A cysteine on a β-strand lies at the middle of this site on bacterial pyridoxine 5'-phosphate synthase, with a short helix beside it. The binder is a 63-residue miniprotein. All structures and outcomes here are computed rather than measured, so even the likely effects remain unverified.

The target sequence is: MIELGVNIDHVATIRQARRTYEPDPVWAAVEAHLGGADGITVHLREDRRHIQDDDVRRLRDLTHIKLNLEMAATDEMVGIACGLKPEMAMLVPEGRHEITTEGGLDVVGQEAKLKLAVARLADAGIVTSVFIDAELPQVEAPARIGAKVCEIHTGP

The starting binder is: SRNERVMEVLEYLAESGRIARVQLHYAVGSDDVIRLFIYYDDGSTKVLEVDENADVEVVEESR

Structure prediction before any mutation:
């Protein structure tokens, strides 16, 4: 099982703010690996605010490092993940309808939609996790949708 | 229940104030346990399991 690795989204945020090719998230991933990281975490947002599709493809192609893809549970993102085949996909909220007041993914409120997404990811051999609040209903829900892992939002 | 015991553990950890990350792994092995990976702010880790009887066992610690 991939332990959560180093998140490098901020590298892409800086590059996008500068409107340049640097700093390069792929290079940052190599540096993290050399520094001992077991894996790399990136979030490919629907709006591509920081990480871009090319970043993720290059990360998959250029490294033997385990990859955790954070993504919304939409048809577009599931399709991208199934082609990319990261070791893990973490479903995270991106819109107001997906998020709880605490900031986690509302699994209970979206159970049917999430179950379908998780099934597609699992069929592609991708381990699915969810980012959730520490509330009993949300902690009970991931098993029902077939997710194997969750990360607990530690807000307060 | 098992999930209620997990919530008790999470509440206890939150009160400690030293937790950086917590992951839960569902349906570990044939015993249907939930495994908790706890990462502390100082870099140490602890692994707990909560079984179907809501019994908690520490299965691994690092310094």

The binder's first strand pairs with the target's strand around Cys150, while its helix rests against the target's stretch from Ala134 to Glu140. Every swap is in the binder. Each variant is built on and compared with the reference, the best design so far, which is initially the starting sequence.

Binder Met7 rests against the target's Ala134, Glu135, Leu136 and Val139. Val22 and Leu24 pair with target Ile152 and Cys150, and Tyr39 grazes target Glu3. Is Met7→Trp + Val22→Ala + Leu24→Val + Tyr39→Asn expected to increase affinity?

No, a decrease is expected. The strand pairing survives, but Trp7 misses target Val139, Asn39 has no lasting contact, and binder Glu4 comes near the like charge of target Glu140. The smaller side chains at 22 and 24 probably also bury less of the target's strand.

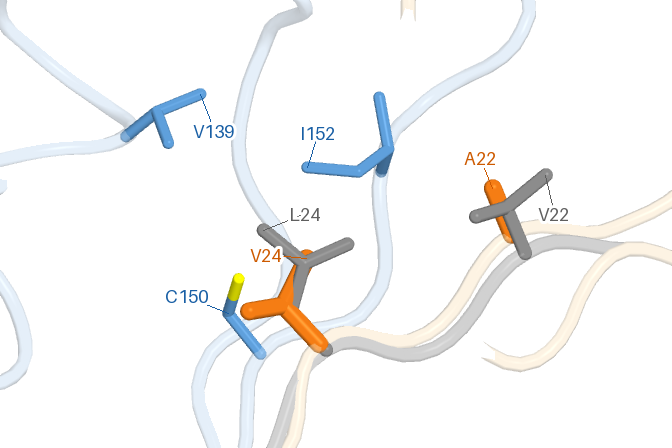
Leu24→Val and Val22→Ala near target Val139, Cys150 and Ile152, with old side chains gray, new ones orange and target residues blue. Dashes in these pictures mark polar contacts in a single prediction; only those that persist from model to model count as bonds in the text.

Binder Tyr26 lies against the target's Pro142, Lys148, Val149 and Cys150, pairs with the Lys148 backbone, and hydrogen-bonds to the Val139 backbone. Is the predicted effect of Tyr26→Trp enhancing, neutral or detrimental?

Detrimental. Trp26 keeps the pairing and packs with target Ala143 and Cys150, but gives up the other contacts. The likely reason is that its broader ring fits differently and has no hydroxyl to offer Val139.

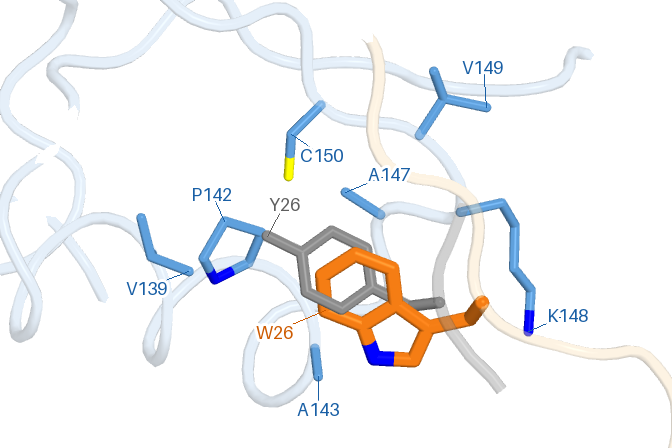
Tyr26→Trp among target Val139, Pro142, Ala143, Lys148 and Cys150.

Binder Met7 reaches target Val139, Ala20 skims target Thr154, and Arg21 forms a salt bridge with target Glu151. Is Met7→Leu + Ala20→Lys + Arg21→Asp a predicted upgrade?

No, a large downgrade. Asp21 puts a negative charge beside Glu151, plausibly turning attraction into repulsion. The branched Leu7 also falls short of Val139, and Lys20 finds no steady partner, so the cost may be shared.

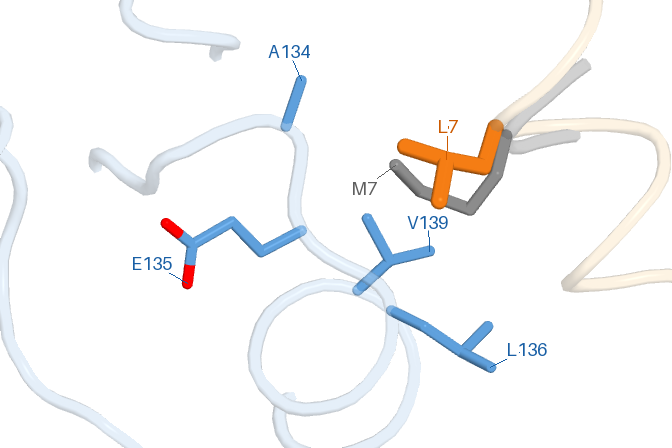
Met7→Leu beside target Ala134, Glu135, Leu136 and Val139.

Along the binder's first strand, Ala20 is near target Thr154, Arg21 meets Glu151, His25 touches Met1 and Val149, and Tyr26 bonds to Val139. How is predicted binding affected by Ala20→His + Arg21→Trp + His25→Trp + Tyr26→Val?

Very negatively. The binder no longer takes up a reliable position, so new contacts cannot be read. Removing both the salt-bridging arginine and the tyrosine is a plausible cause.

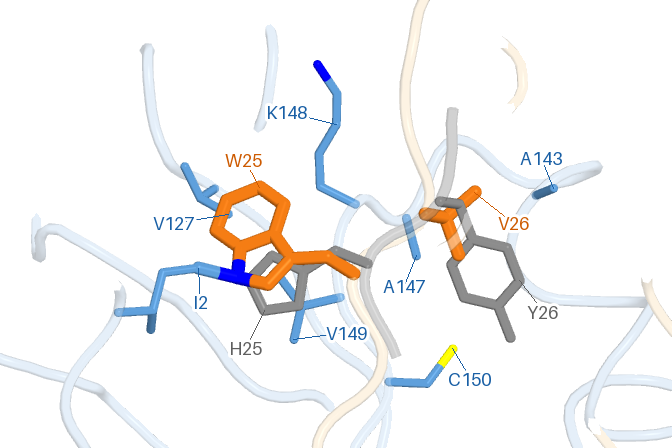
Tyr26→Val and His25→Trp near target Ile2, Ala143, Lys148, Val149 and Cys150.

Binder Asn3 touches target Glu140, Glu11 has no steady partner, and Val22 lies on target Ile152. What is the predicted verdict on Asn3→Tyr + Glu11→Lys + Val22→Ile?

Beneficial, and this variant becomes the reference. Tyr3 covers target Val139 as well as Glu140, Ile22 stays on Ile152 with an extra carbon, and Lys11 remains unengaged. More buried nonpolar surface could explain the gain, though no swap is isolated.

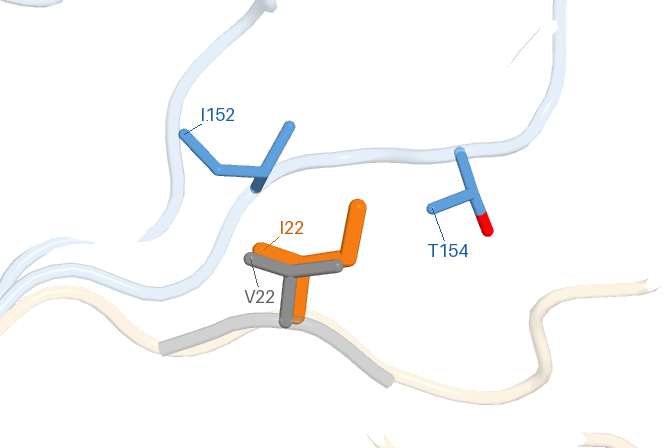
Val22→Ile beside target Ile152 and Thr154.

Binder Tyr26 now also touches target Ala143. Glu4 brushes target Leu136, Val28 has no steady contact, and Thr45 rests on target Ile2. Is Glu4→Ala + Tyr26→Arg + Val28→Ile + Thr45→Phe expected to raise affinity?

No, it is expected to fall. Arg26 bonds to the target's Ala147 backbone instead of Val139 and loses most of the ring's packing. Phe45 and binder Tyr39 leave Ile2, and binder Leu10 and Leu24 each lose a contact, suggesting a generally looser fit.

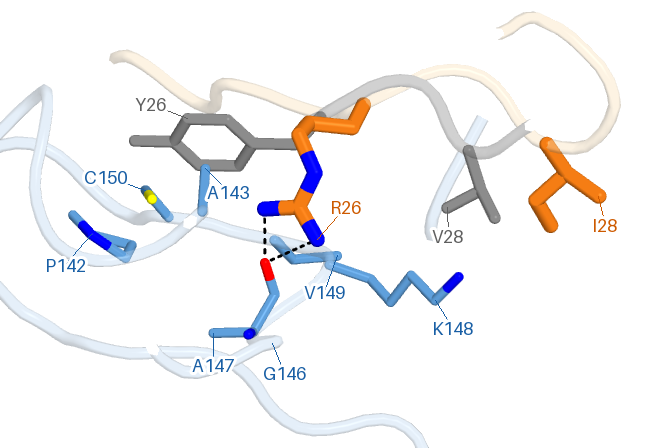
Tyr26→Arg and Val28→Ile near target Pro142, Ala143, Ala147 and Lys148.

Binder Arg21 bridges to target Glu151, Tyr26 bonds to target Val139, and Thr45 and, faintly, Val47 touch target Ile2. How should the predicted effect of Arg21→Ala + Tyr26→Phe + Thr45→Lys + Val47→Tyr be classified?

Strongly detrimental. Phe26 keeps most of the packing but cannot make the side-chain hydrogen bond, and Ala21 touches target Leu4 with no salt bridge. Binder positions 37, 39, 45 and 47 all let go of Ile2. Weakening three regions at once probably accounts for the size of the drop.

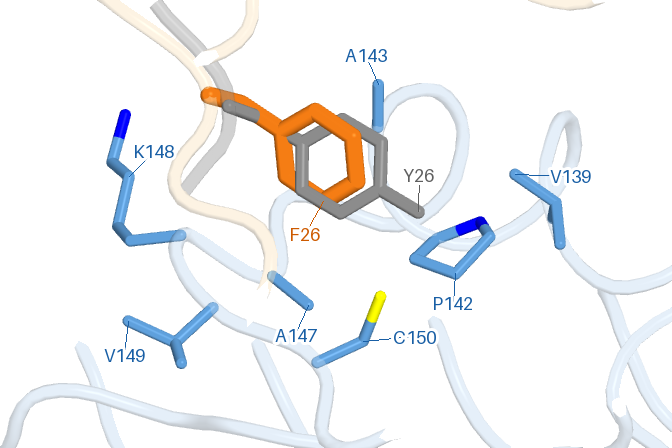
Tyr26→Phe among target Val139, Pro142, Ala143, Lys148 and Cys150.

Ala14, on the binder's helix, makes no lasting contact with the target. Is Ala14→Leu an upgrade in the prediction?

Yes, and it is carried into the reference. Leu14 reaches target Thr154. This swap stands alone, so the gain belongs to it, most likely because the longer nonpolar side chain spans a gap that alanine leaves open.

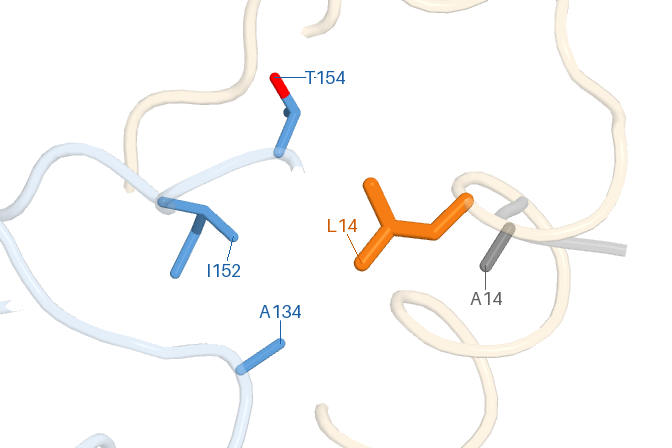
Ala14→Leu near target Ala134, Ile152 and Thr154.

Binder His25 lies on target Val149, while Arg2 and Val59 have no steady partners. How does Arg2→Met + His25→Tyr + Val59→Ile affect modelled binding?

It doesn't, really, and the reference stays. Tyr25 takes over the same contact, binder Gln23 slips off Val149, and the other two positions stay unengaged. Either ring seems adequate at position 25.

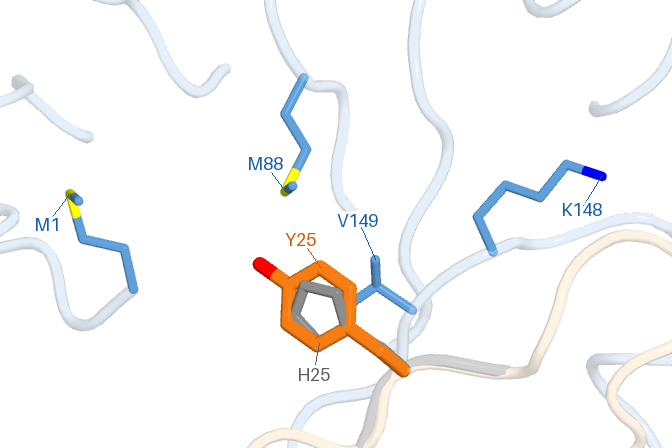
His25→Tyr near target Met1, Lys148 and Val149.

Binder Tyr3, Met7 and Tyr26 all meet target Val139, and Ile22 lies on target Ile152. What verdict is predicted for Tyr3→Trp + Met7→Tyr + Ile22→Thr + Tyr26→Trp?

Detrimental, by a wide margin. Trp3 adds target Ala143, but Tyr7 loses Val139, and Trp26 bonds to the target's Ala147 backbone instead of Val139. Thr22 brings a polar group to nonpolar Ile152. Tryptophan at 26 already hurts the prediction alone, and the other swaps may compound it.

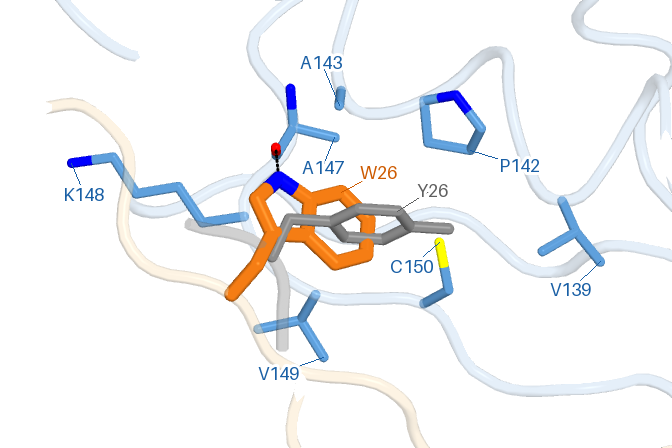
Tyr26→Trp near target Val139, Pro142, Ala143, Ala147 and Cys150.

Phe37, on the binder's second strand, touches target Met1. Is Phe37→His expected to increase affinity?

No, little change is expected, and the swap is not kept. His37 touches target Ile2 instead, apparently trading one peripheral contact for another of similar worth.

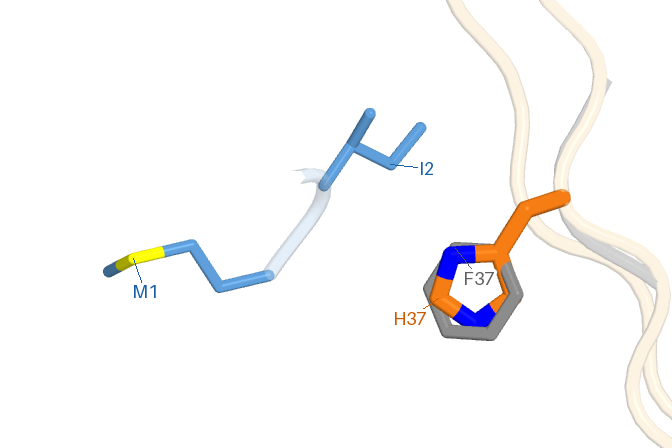
Phe37→His beside target Met1 and Ile2.

Ser30 sits in a binder loop without a steady target contact. Is Ser30→Pro predicted to be enhancing, neutral or detrimental?

Neutral, so the reference is unchanged. Proline can stiffen a loop, but this one stays clear of the target, and any stiffening seems not to matter to the interface.

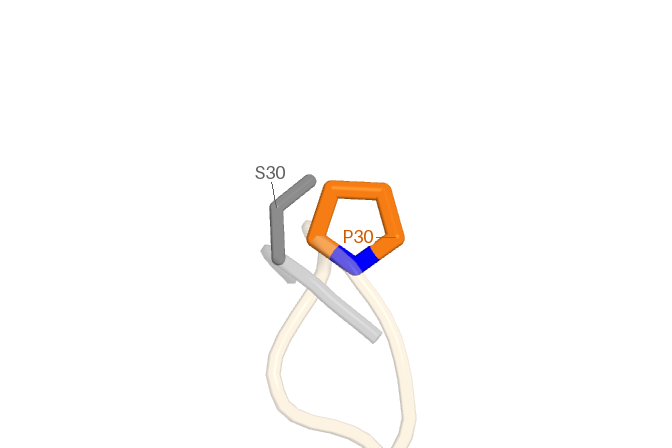
Ser30→Pro, with no target residue near enough to draw.

Binder His25 touches target Val149 and Phe37 touches target Met1, while Arg2 and Ala27 have no lasting contacts. Is Arg2→Met + His25→Tyr + Ala27→Ile + Phe37→His a predicted upgrade?

Yes, and all four swaps enter the reference. Tyr25 stays on Val149, His37 moves to target Ile2, and binder Glu60 gains a hydrogen bond to the Met1 backbone. Three of these swaps appeared in neutral variants, which hints at Ile27 or at the combination. Ile27 itself makes no steady contact, so the contacts explain this only partly.

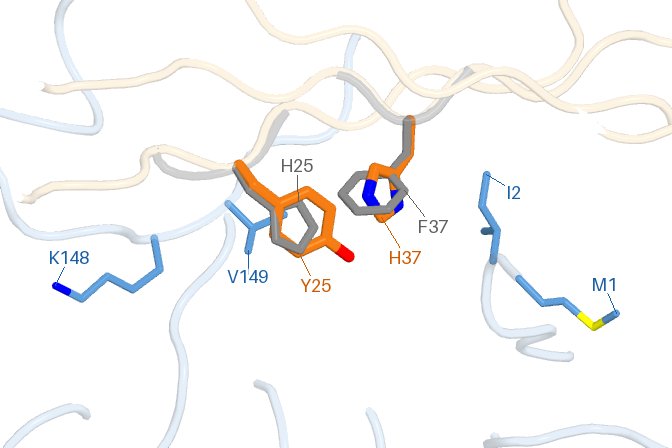
His25→Tyr and Phe37→His near target Met1, Ile2, Lys148 and Val149.

Binder Val9 and Glu15, on the helix, and Ser30, in a loop, have no steady hold on the target. How is computed binding affected by Val9→Ile + Glu15→Ala + Ser30→Pro?

Hardly at all, and the reference stands. None of the new side chains engages the target either, which probably explains the indifference.

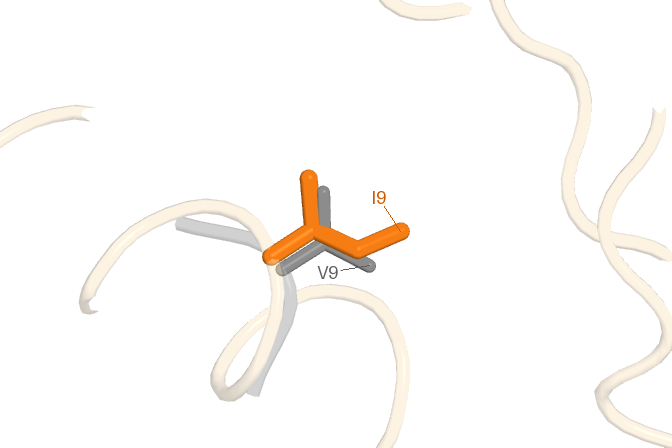
Val9→Ile, with no target residue close enough to appear.

Binder Tyr3 covers target Val139 and Glu140, whereas Glu15 and Glu57 lack steady partners. What is the predicted verdict on Tyr3→Asn + Glu15→Ala + Glu57→Arg?

Detrimental. Asn3 keeps Glu140 but no longer reaches Val139, and the other two still make no lasting contact. This supports a role for the ring at position 3, although an indirect effect of Arg57 cannot be excluded.

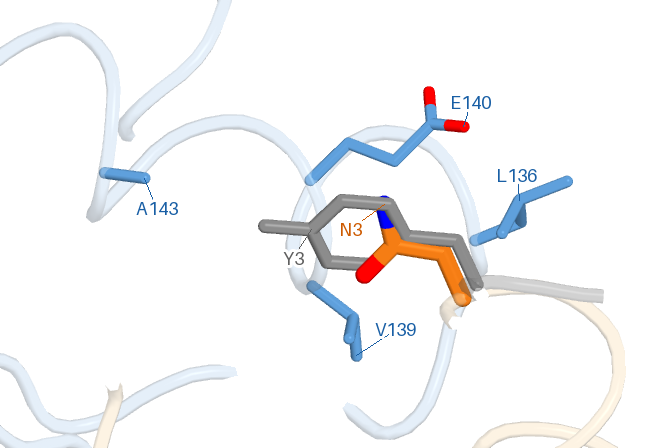
Tyr3→Asn near target Leu136, Val139, Glu140 and Ala143.

Binder Leu10 lies on target Ile152. Tyr39 and, lightly, Lys46 touch target Ile2, and Glu60 bonds to target Met1. Is Leu10→Met + Tyr39→Ile + Lys46→Arg + Glu60→Val expected to strengthen binding?

No, weaker binding is expected. Met10 keeps Ile152, but the other three lose their contacts, and binder Arg21 shifts its packing from target Glu151 to Leu4. A poorer grip on the target's N-terminus is a reasonable explanation.

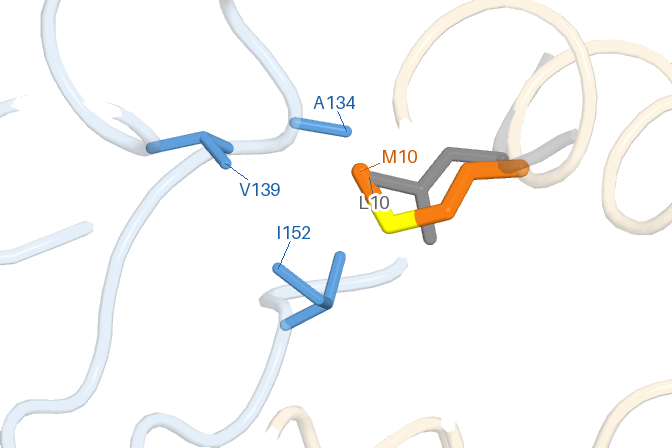
Leu10→Met near target Ala134, Val139 and Ile152.

Binder Tyr3 packs against target Val139, Tyr26 bonds to that residue's backbone, and Tyr25 lies on target Val149. Which class does the prediction give Tyr3→Ser + Tyr25→His + Tyr26→Phe: enhancing, neutral or detrimental?

Detrimental. His25 keeps Val149, but Ser3 and Phe26 both lose Val139, which is the likeliest cause. Binder Glu60 also releases target Met1, and a new hydrogen bond from binder Gln23 to target Glu151 does not appear to compensate.

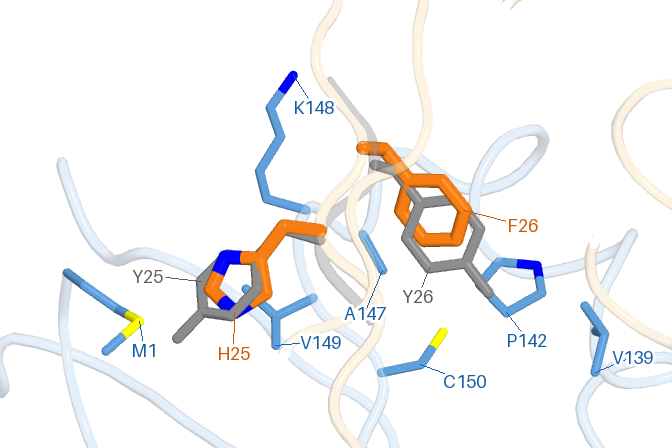
Tyr26→Phe and Tyr25→His near target Val139, Pro142, Lys148, Val149 and Cys150.

Binder Ile22 and Leu24 both lie on target Ile152, with Leu24 also on Cys150, and Thr45 touches target Ile2. Is Ile22→Val + Leu24→Phe + Thr45→Glu an upgrade for predicted binding?

No, a steep downgrade. Phe24 adds target Ile132 and Val139, yet binder Tyr26 loses target Val149, Glu45 and Tyr39 leave Ile2, and Glu60 leaves Met1. The larger ring may push the binder out of its seat, or the new charge may suit Ile2 poorly.

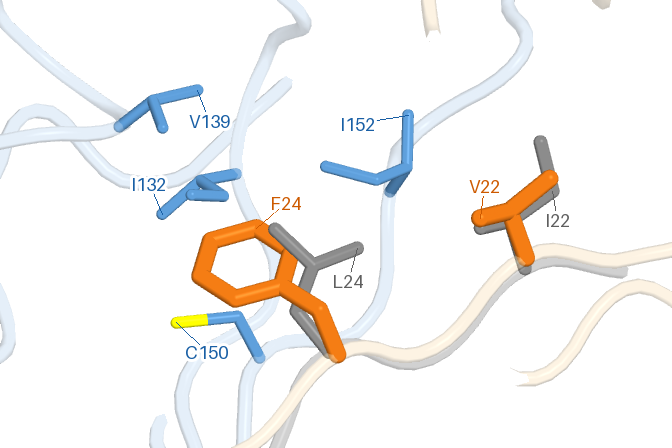
Leu24→Phe and Ile22→Val near target Ile132, Val139, Cys150 and Ile152.

The best design overall therefore carries Arg2→Met + Asn3→Tyr + Glu11→Lys + Ala14→Leu + Val22→Ile + His25→Tyr + Ala27→Ile + Phe37→His. It is predicted to bind far better than the starting design, with a confidently modelled interface.

Its sequence is: SMYERVMEVLKYLLESGRIARIQLYYIVGSDDVIRLHIYYDDGSTKVLEVDENADVEVVEESR

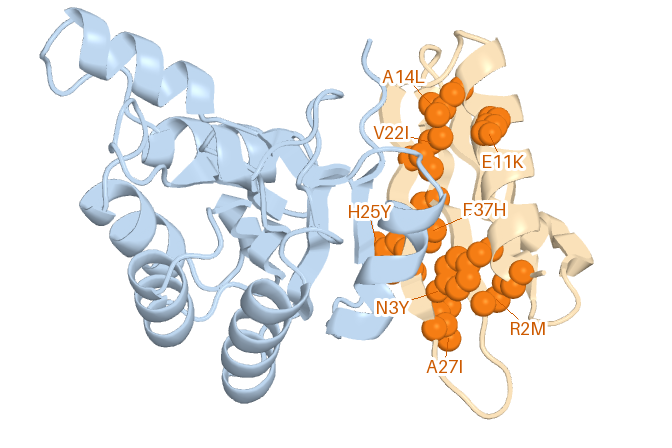
The whole final complex, with the target pale blue, the binder pale orange and the side chains that differ from the start as orange spheres.

For this target, the predictions favor a strand whose positions 22, 24 and 26 pair with the backbone of target Ile152, Cys150 and Lys148. They favor medium aliphatic side chains at 22 and 24, a positive arginine at 21 facing target Glu151, and tyrosine at 26, where the ring packs by target Pro142 and the hydroxyl can reach Val139. Position 25 accepts histidine or tyrosine.

On the binder's helix, they favor Tyr3 and flexible Met7 over target Val139, Leu10 on Ile152 and Leu14 reaching Thr154. At the edge, they favor keeping binder Tyr39, Thr45 and Glu60 against the target's N-terminus.

The things to avoid, mostly inferred from combined swaps, are replacing Tyr26, removing or reversing the charge at 21, putting rings at 7 or 24, and shrinking the side chains that cover target Val139 and Ile152.